# Designing a nanobody against the biofilm growth-associated repressor

The target is the biofilm growth-associated repressor from Pseudomonadota: MDKSSALTAFGALSQSTRLDVIRLLIIAGAEGLSAGDLAGKLDVRQNTLSANLTVLLNAGLVSNRREGRSIRYFADMSQLRALLTFLLEDCCGGNPALCQPALDTLACC

The starting nanobody binder is: QVQLVETGGGLVQPGGSLRLSCTASGFTLRHYLMNWVRQAPGKGLEWLSSINNNGGYTTYADSVKGRFTISRDNAKNTLYLQMNSLQPDDTAVYFCARDPITYDDGEFDYWGQGTQVTVSS

Structure prediction before any mutation:
């Protein structure tokens, strides 16, 4: 991941509704959530959700999938890991003890 | 100003291949789930394939699984359908269609005009 992509991703996460969407999708895991489920859980209108999902899609932080008549959304875990790896790739200023807990967390997910 | 334009249709003999293209303008393709749909003469619409926003997940109708391959090039704002082992029953108008971001009614929000594929000996 380059710096430009990382800035886009952090910008996409820097908003209350978009952060809530990402956290709900991480919890949902492999099942994901439909657009209707997201709108209901967040108590937002469909067009408000659409605008926020578009920002997350542009940042590569979510993916979608058609299931019958519904559109389901998923957190893109490889993109999220790439973002954290971008922050940590240079060994935390030469102190491996600072890096290792974050690296261990990435490996568990 | 949202537009989808299909190209690559034509006449082909049974067993032949064609590659369809769908060029998007007026929107950023990489945000959207995209589909191929066809309509044979005198028949209804038949959904063929979907590809998710990043290309990581594809699905196919049983009628085309193993013969057709959906793909996308988001940098070129273009969707593709590679059609192999074509048979006369594949004769139809082929459309690309875009899913909306949020609506769960099963309807596509934009369609191309279609491109004719004719499989005839």
């Amino acid at each position: 991941m380059d710096k430009s992509s990382a800035l886009t991703a952090f910008g996409a996460l820097s908003q209350s509704t978009r952060l809530d969407v990402i956290r709900l999708l991480i919890i949902a895991g492999a099942e994901g959530l439909s657009a209707g489920d997201l709108a209901g859980k967040l108590d937002v209108r469909q067009n408000t959700l659409s605008a926020n999902l578009t920002v997350l899609l542009n940042a590569g932080l979510v993916s979608n999938r058609r299931e019958g008549r519904s559109i389901r959304y998923f957190a893109d875990m490889s993109q999220l890991r790439a973002l954290l790896t971008f922050l940590l790739e240079d060994c935390c200023g030469g102190n491996p003890a600072l890096c290792q807990p974050a690296l261990d967390t990435l490996a568990c997910c | 100003q949202v537009q989808l334009v299909e190209t690559g249709g034509g006449l082909v003999q049974p067993g032949g291949s064609l590659r369809l293209s769908c060029t998007a303008s007026g929107f950023t393709l990489r945000h959207y789930l995209m589909n191929w749909v066809r309509q044979a003469p005198g028949k209804g619409l038949e959904w063929l394939s979907s590809i998710n926003n990043n290309g990581g997940y594809t699905t196919y109708a049983d009628s085309v699984k193993g013969r057709f391959t959906i793909s996308r090039d988001n940098a070129k704002n273009t969707l593709y359908l590679q059609m192999n082992s074509l048979q006369p029953d594949d004769t139809a108008v082929y459309f690309c269609a875009r899913d909306p971001i949020t609506y769960d009614d099963g309807e596509f929000d934009y369609w191309g005009q279609g491109t004719q594929v004719t499989v005839s000996s």

All structures and binding changes here are computed predictions, not laboratory observations.

## Y103S

What does Y103S in the binder's CDR3 do? Computed binding goes up, and this mutant becomes the template, the design on which further changes are made. The tyrosine only grazes target Q46 and I71, whereas serine settles against I71. A smaller side chain may let the loop sit closer.

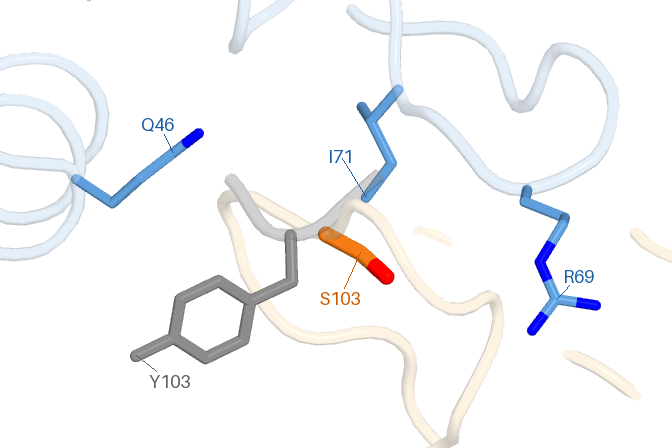
Y103S with target Q46, R69 and I71, showing the old side chain in gray, the new one in orange and target residues in blue. Only one of the repeated predictions is pictured each time, with dashes for its possible hydrogen bonds; the discussion ignores those that don't recur across predictions.

## N53A + G106W

How does N53A + G106W compare? It is a large predicted loss, so the template stays. Binder N53 hydrogen-bonds with target N64, and the G106 backbone bonds to target R66 and R69. The mutant cannot be placed reliably on the target. Losing the amide or crowding the glycine's site could each be responsible.

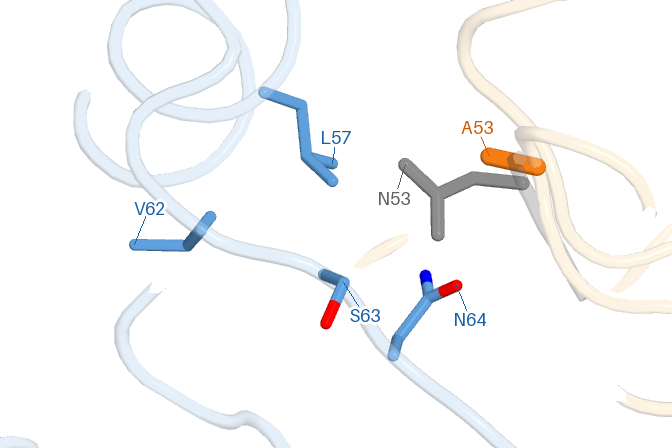
N53A beside target L57, V62, S63 and N64.

## I101W

What happens with I101W? The change is predicted to be severely damaging and is dropped. Binder I101 lies against S50, L53 and L57 on a target helix, while its backbone bonds to target Y73. Tryptophan gives no dependable binding arrangement, which suggests that its broad rings do not fit there.

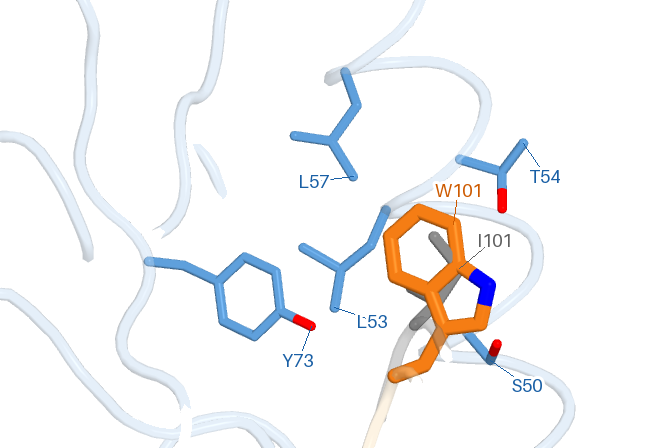
I101W among target S50, L53, T54, L57 and Y73.

## Y32R + D105E

Which way does Y32R + D105E go? Computed binding goes down, and neither change is kept. Binder position 32 only brushes target N64 with either side chain, but E105 lacks the backbone hydrogen bond that D105 makes to target R69. Binder H31 also loses its bonds to target N58 and N64, so the cost could arise in either loop.

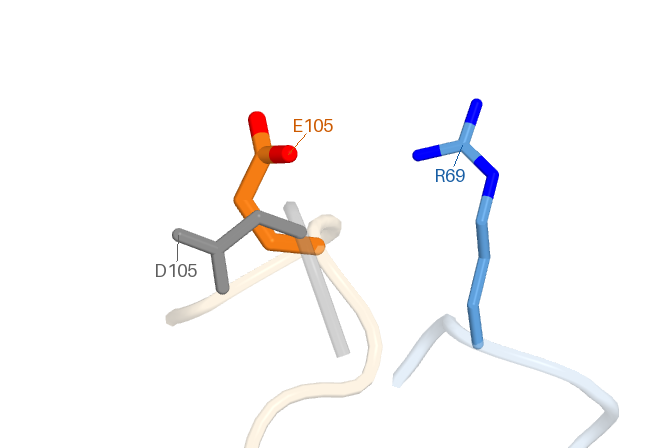
D105E next to target R69.

## H31N

And H31N, in CDR1? This is a predicted gain, and the template takes it up. Histidine touches target T54, L57 and N58 and bonds to N58 and N64. Asparagine stays against L57 and N58 and bonds to the N58 backbone. The compact amide may suit this helix better, though the contacts alone do not explain the gain.

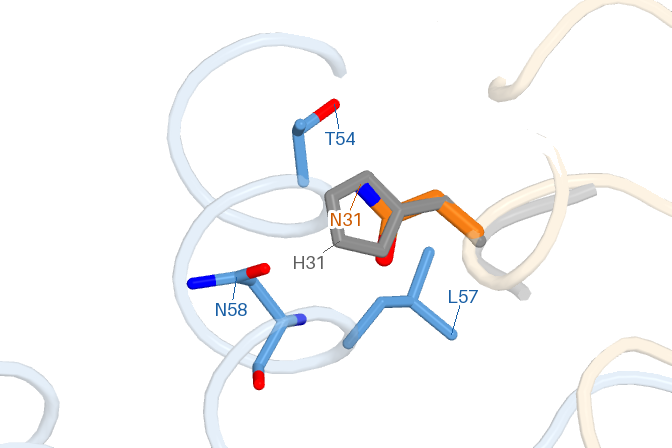
H31N facing target T54, L57 and N58.

## S103W

What is the effect of S103W? The mutant is expected to be a weaker binder, so serine remains. Tryptophan presses against target R66, R69, S70 and I71, where the template's serine makes only light contact. However, binder G106 loses its backbone bond to target R69. The added bulk seems to disturb the neighboring loop, consistent with the earlier benefit of removing tyrosine.

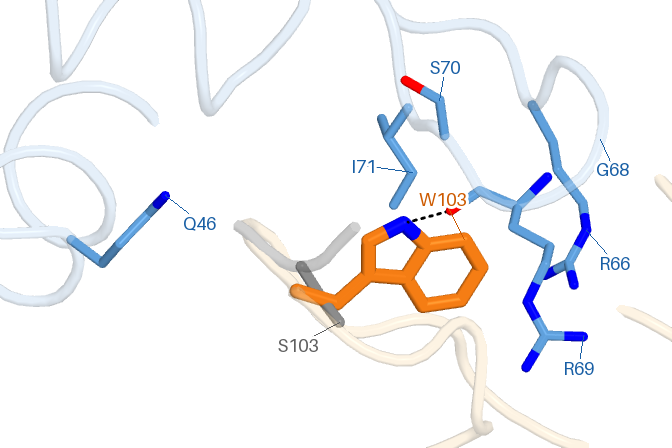
S103W with target Q46, R66, R69, S70 and I71.

## D104G

How does D104G fare? It is computed to be unfavorable and is set aside. Binder D104 skims target Q46, R69 and S70, and glycine skims only R69. Such faint contacts explain little, although glycine may loosen the loop or remove a useful negative charge near the arginine.

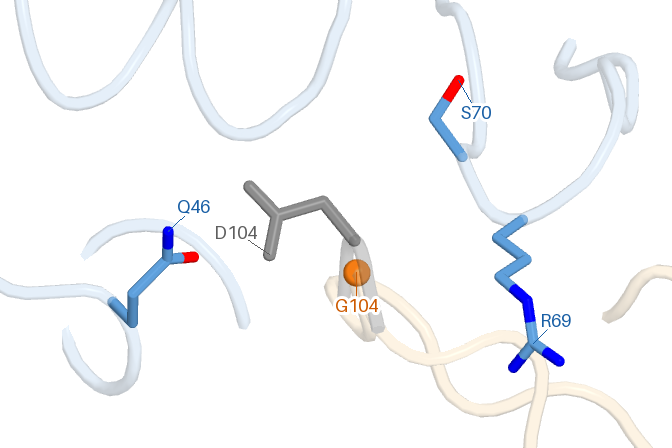
D104G near target Q46, R69 and S70.

## N31T + I101L

What comes of N31T + I101L? The pair is a predicted loss and leaves the template as it is. Binder T31 still touches target L57 and N58, with a backbone bond to N64 in place of the bond to N58. Leucine keeps the bond to target Y73 and the L57 contact but shifts from S50 and L53 to T54, while binder T102 leaves target L49. Isoleucine's branching may match the helix better, but the two changes cannot be separated.

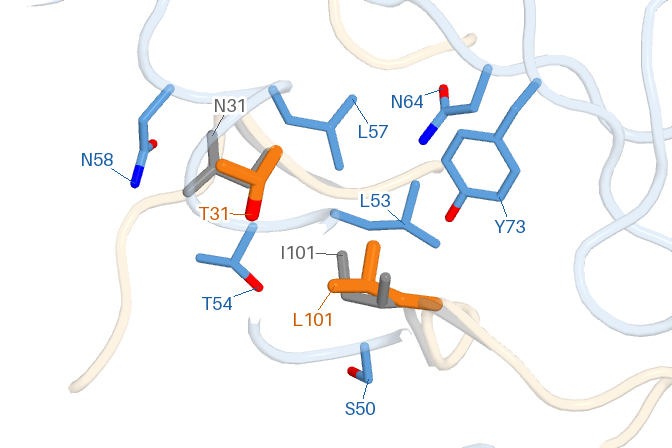
I101L and N31T with target S50, L53, T54, L57, N58, N64 and Y73.

## L29F + T102V

Where does L29F + T102V lead? It is predicted to be advantageous, and both changes enter the template. Binder position 29 has no lasting target contact before or after. Valine, a nonpolar match for threonine's shape, keeps target A35 and S50, though not L49 in this model. New backbone bonds join binder S103 to target I71 and binder D105 to target R69. CDR3 may be better seated, but neither change can be credited alone.

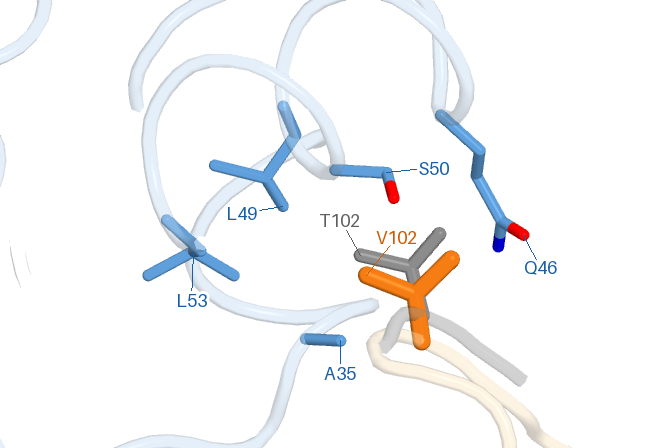
T102V among target A35, Q46, L49, S50 and L53.

## L33Y + S103R

What about L33Y + S103R? Computed binding goes down sharply, and the pair is discarded. In the template, binder L33 rests on target N64, R65, R66 and I71, and S103 pairs with the target I71 backbone. No reliable complex emerges for the mutant. Both replacements are larger, so crowding at either site is plausible.

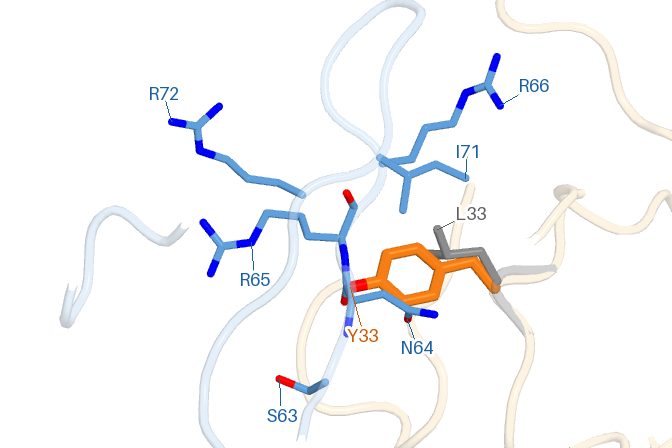
L33Y laid onto the template's pose, with target S63 to R66, I71 and R72.

## L33I + G56E

How does binding respond to L33I + G56E? The mutant is expected to be a stronger binder and becomes the template. Isoleucine keeps leucine's contacts with target N64, R65, R66 and I71, and binder D99 now also leans on R66. Neither G56 nor E56 contacts the target consistently. A better fit at 33 or added negative charge toward an arginine-rich surface could account for the result.

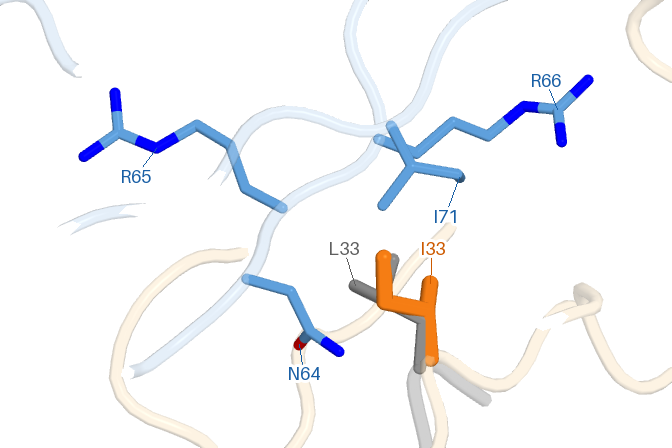
L33I against target N64, R65, R66 and I71.

## I33Y

What does I33Y do by itself? It brings a large predicted loss, so isoleucine stays. The template's contacts with target N64 to R66 and I71 give way to an uncertain placement of the whole binder. Tyrosine at 33 is thus enough to upset the model without any change at 103, probably because the site has little spare room.

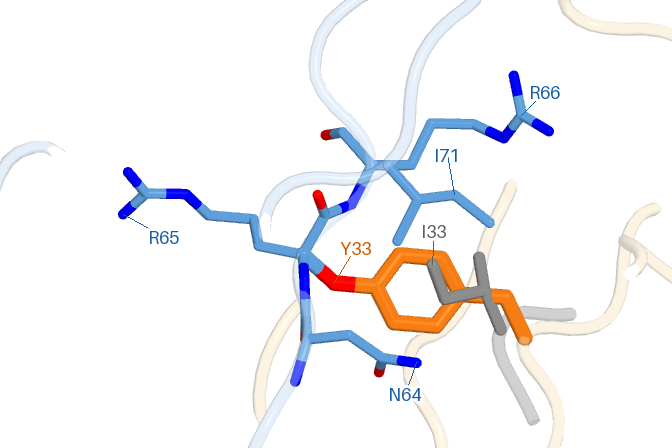
I33Y with target N64, R65, R66 and I71.

## R30H + D105Y

What follows from R30H + D105Y? The combination is computed to be unfavorable and is not carried forward. Histidine loses the hydrogen bond from binder R30 to target N58, and tyrosine loses the backbone pairing of binder D105 with target R69. Binder V102 also gives up a contact it makes with target L49 in this template. A new bond from binder D104 to target Q46 apparently does not compensate.

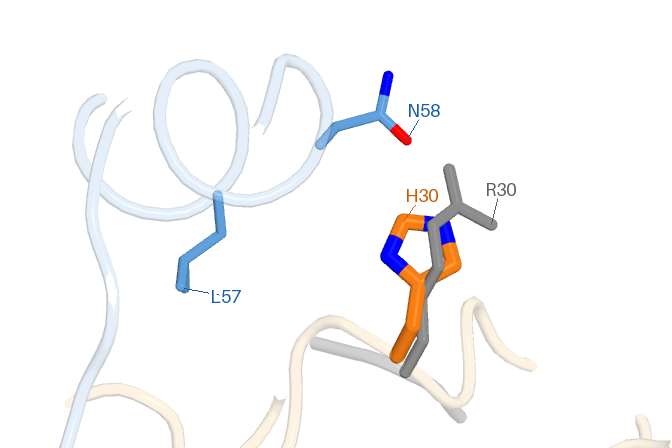
R30H beside target L57 and N58.

## I33F + F108L

How does I33F + F108L turn out? It is predicted to be highly damaging, and the template stands. Binder I33 and F108 both lie against target R66, and with both replaced the model finds no trustworthy arrangement. A ring at 33 may again be too bulky, although losing the ring at 108 could contribute.

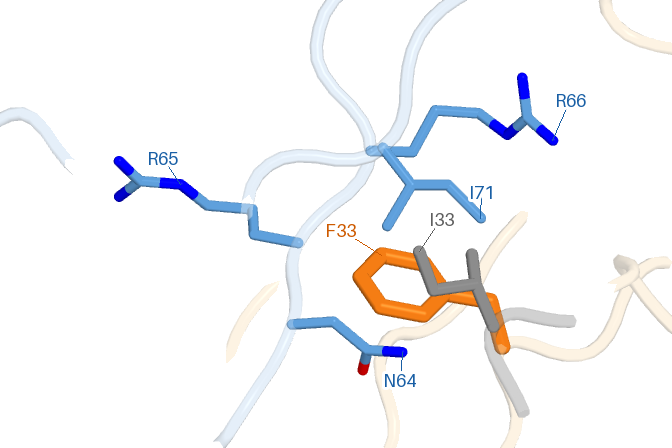
I33F near target N64, R65, R66 and I71.

## D99L + S103L

What is the result of D99L + S103L? Computed binding goes down, so both changes are left behind. L99 still touches target R66 but cannot form aspartate's salt bridge. L103 touches target I71 without serine's backbone bond. Binder G106 and F108 also lose interactions with R66, and binder I101 leaves target S50. The charge pair may help organize CDR3, though D99L is not tested alone.

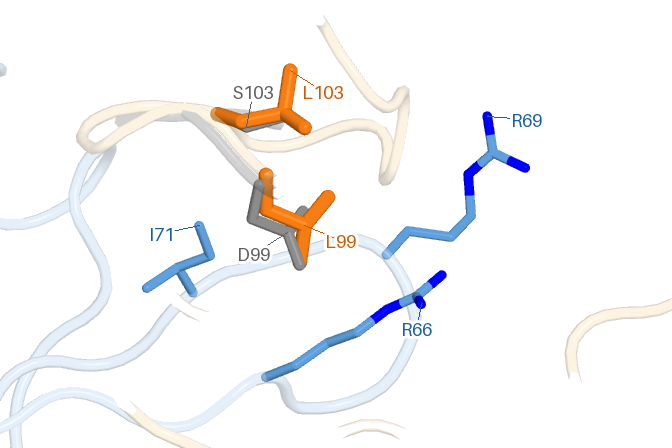
S103L and D99L with target R66, R69 and I71.

## S50R + N53Q

And S50R + N53Q, in the binder's CDR2? This mutant is expected to be a much weaker binder and is dropped. It has no dependable modelled position. In the template, binder S50 grazes target R66 and binder N53 bonds with target N64. Arginine might repel R66, or the longer glutamine might misplace the amide that bonds to N64.

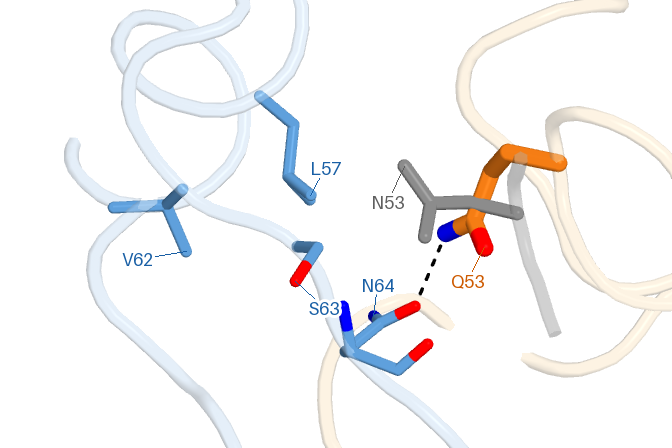
N53Q beside target L57, V62, S63 and N64.

## S50Y + S103I

What does S50Y + S103I bring? A large predicted loss results, and the template is unchanged. Binder Y50 reaches further than serine, resting on target R66 and bonding to its backbone. Yet I103 loses the backbone bond to target I71, binder D105 loses its bond to target R69, and binder F108 leaves R66. The new contacts seem unable to offset a disturbed CDR3, whichever change disturbs it.

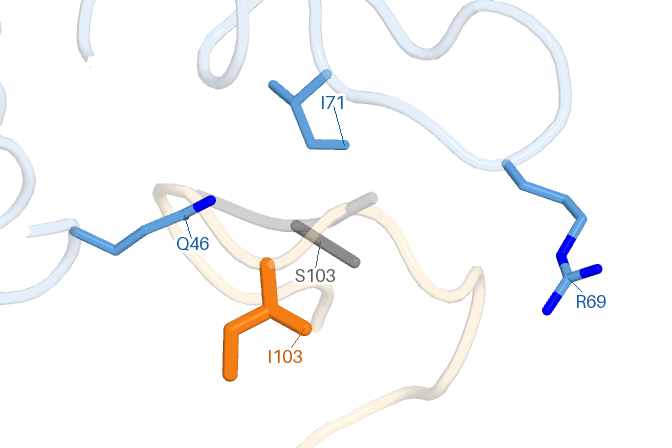
S103I near target Q46, R69 and I71.

## Y57R

How does Y57R compare? It is predicted to be tolerated, with no clear difference, and the template keeps tyrosine. Arginine preserves the contact with target R65 and adds F74, but it puts a positive charge close to R65, and binder S103 loses its backbone bond to target I71. These effects may roughly cancel.

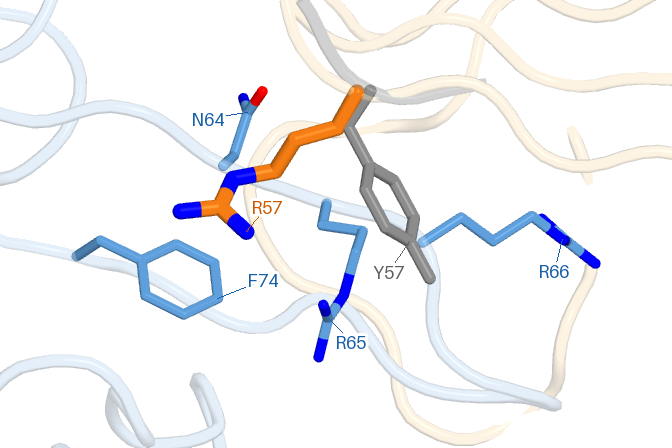
Y57R with target N64, R65, R66 and F74.

## The resulting design

The best design carries L29F + H31N + L33I + G56E + T102V + Y103S: QVQLVETGGGLVQPGGSLRLSCTASGFTFRNYIMNWVRQAPGKGLEWLSSINNNGEYTTYADSVKGRFTISRDNAKNTLYLQMNSLQPDDTAVYFCARDPIVSDDGEFDYWGQGTQVTVSS

It is expected to be a much stronger binder than the start, and its interface is modelled with confidence.

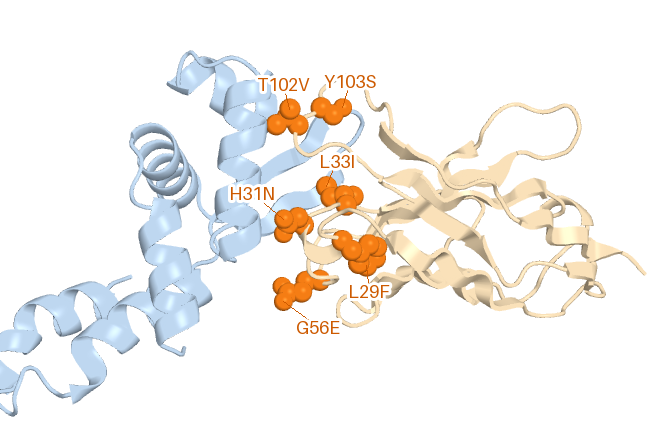
The whole complex, with the target pale blue, the binder pale orange and side chains that differ from the start as orange spheres.

## What this target wants from a binder

Along the target helix from Q46 to N58, the predictions favor medium-sized, branched nonpolar side chains, binder I101 and V102. Binder R30 bonds to target N58, and a compact N31 rests on target L57.

Along the target strand from S63 to R66, they favor an aliphatic binder I33 and the amides of N52 and N53, which bond to the target N64 backbone. Target R66 meets an acidic D99 and an aromatic F108. Binder position 57 accepts tyrosine or arginine.

At target R69 and I71, the favored contacts are backbone hydrogen bonds from binder S103, D105 and G106, with a small side chain at 103 and aspartate preferred to glycine at 104.

The predictions argue against tyrosine at binder position 33, tryptophan at 101 and bulky rings at 103. Replacing binder R30, S50, N53, D99, D105, G106 or F108 also looks risky, though that evidence comes only from paired changes. Extra side-chain contact is generally not favored when it costs CDR3 its backbone bonds to target R69.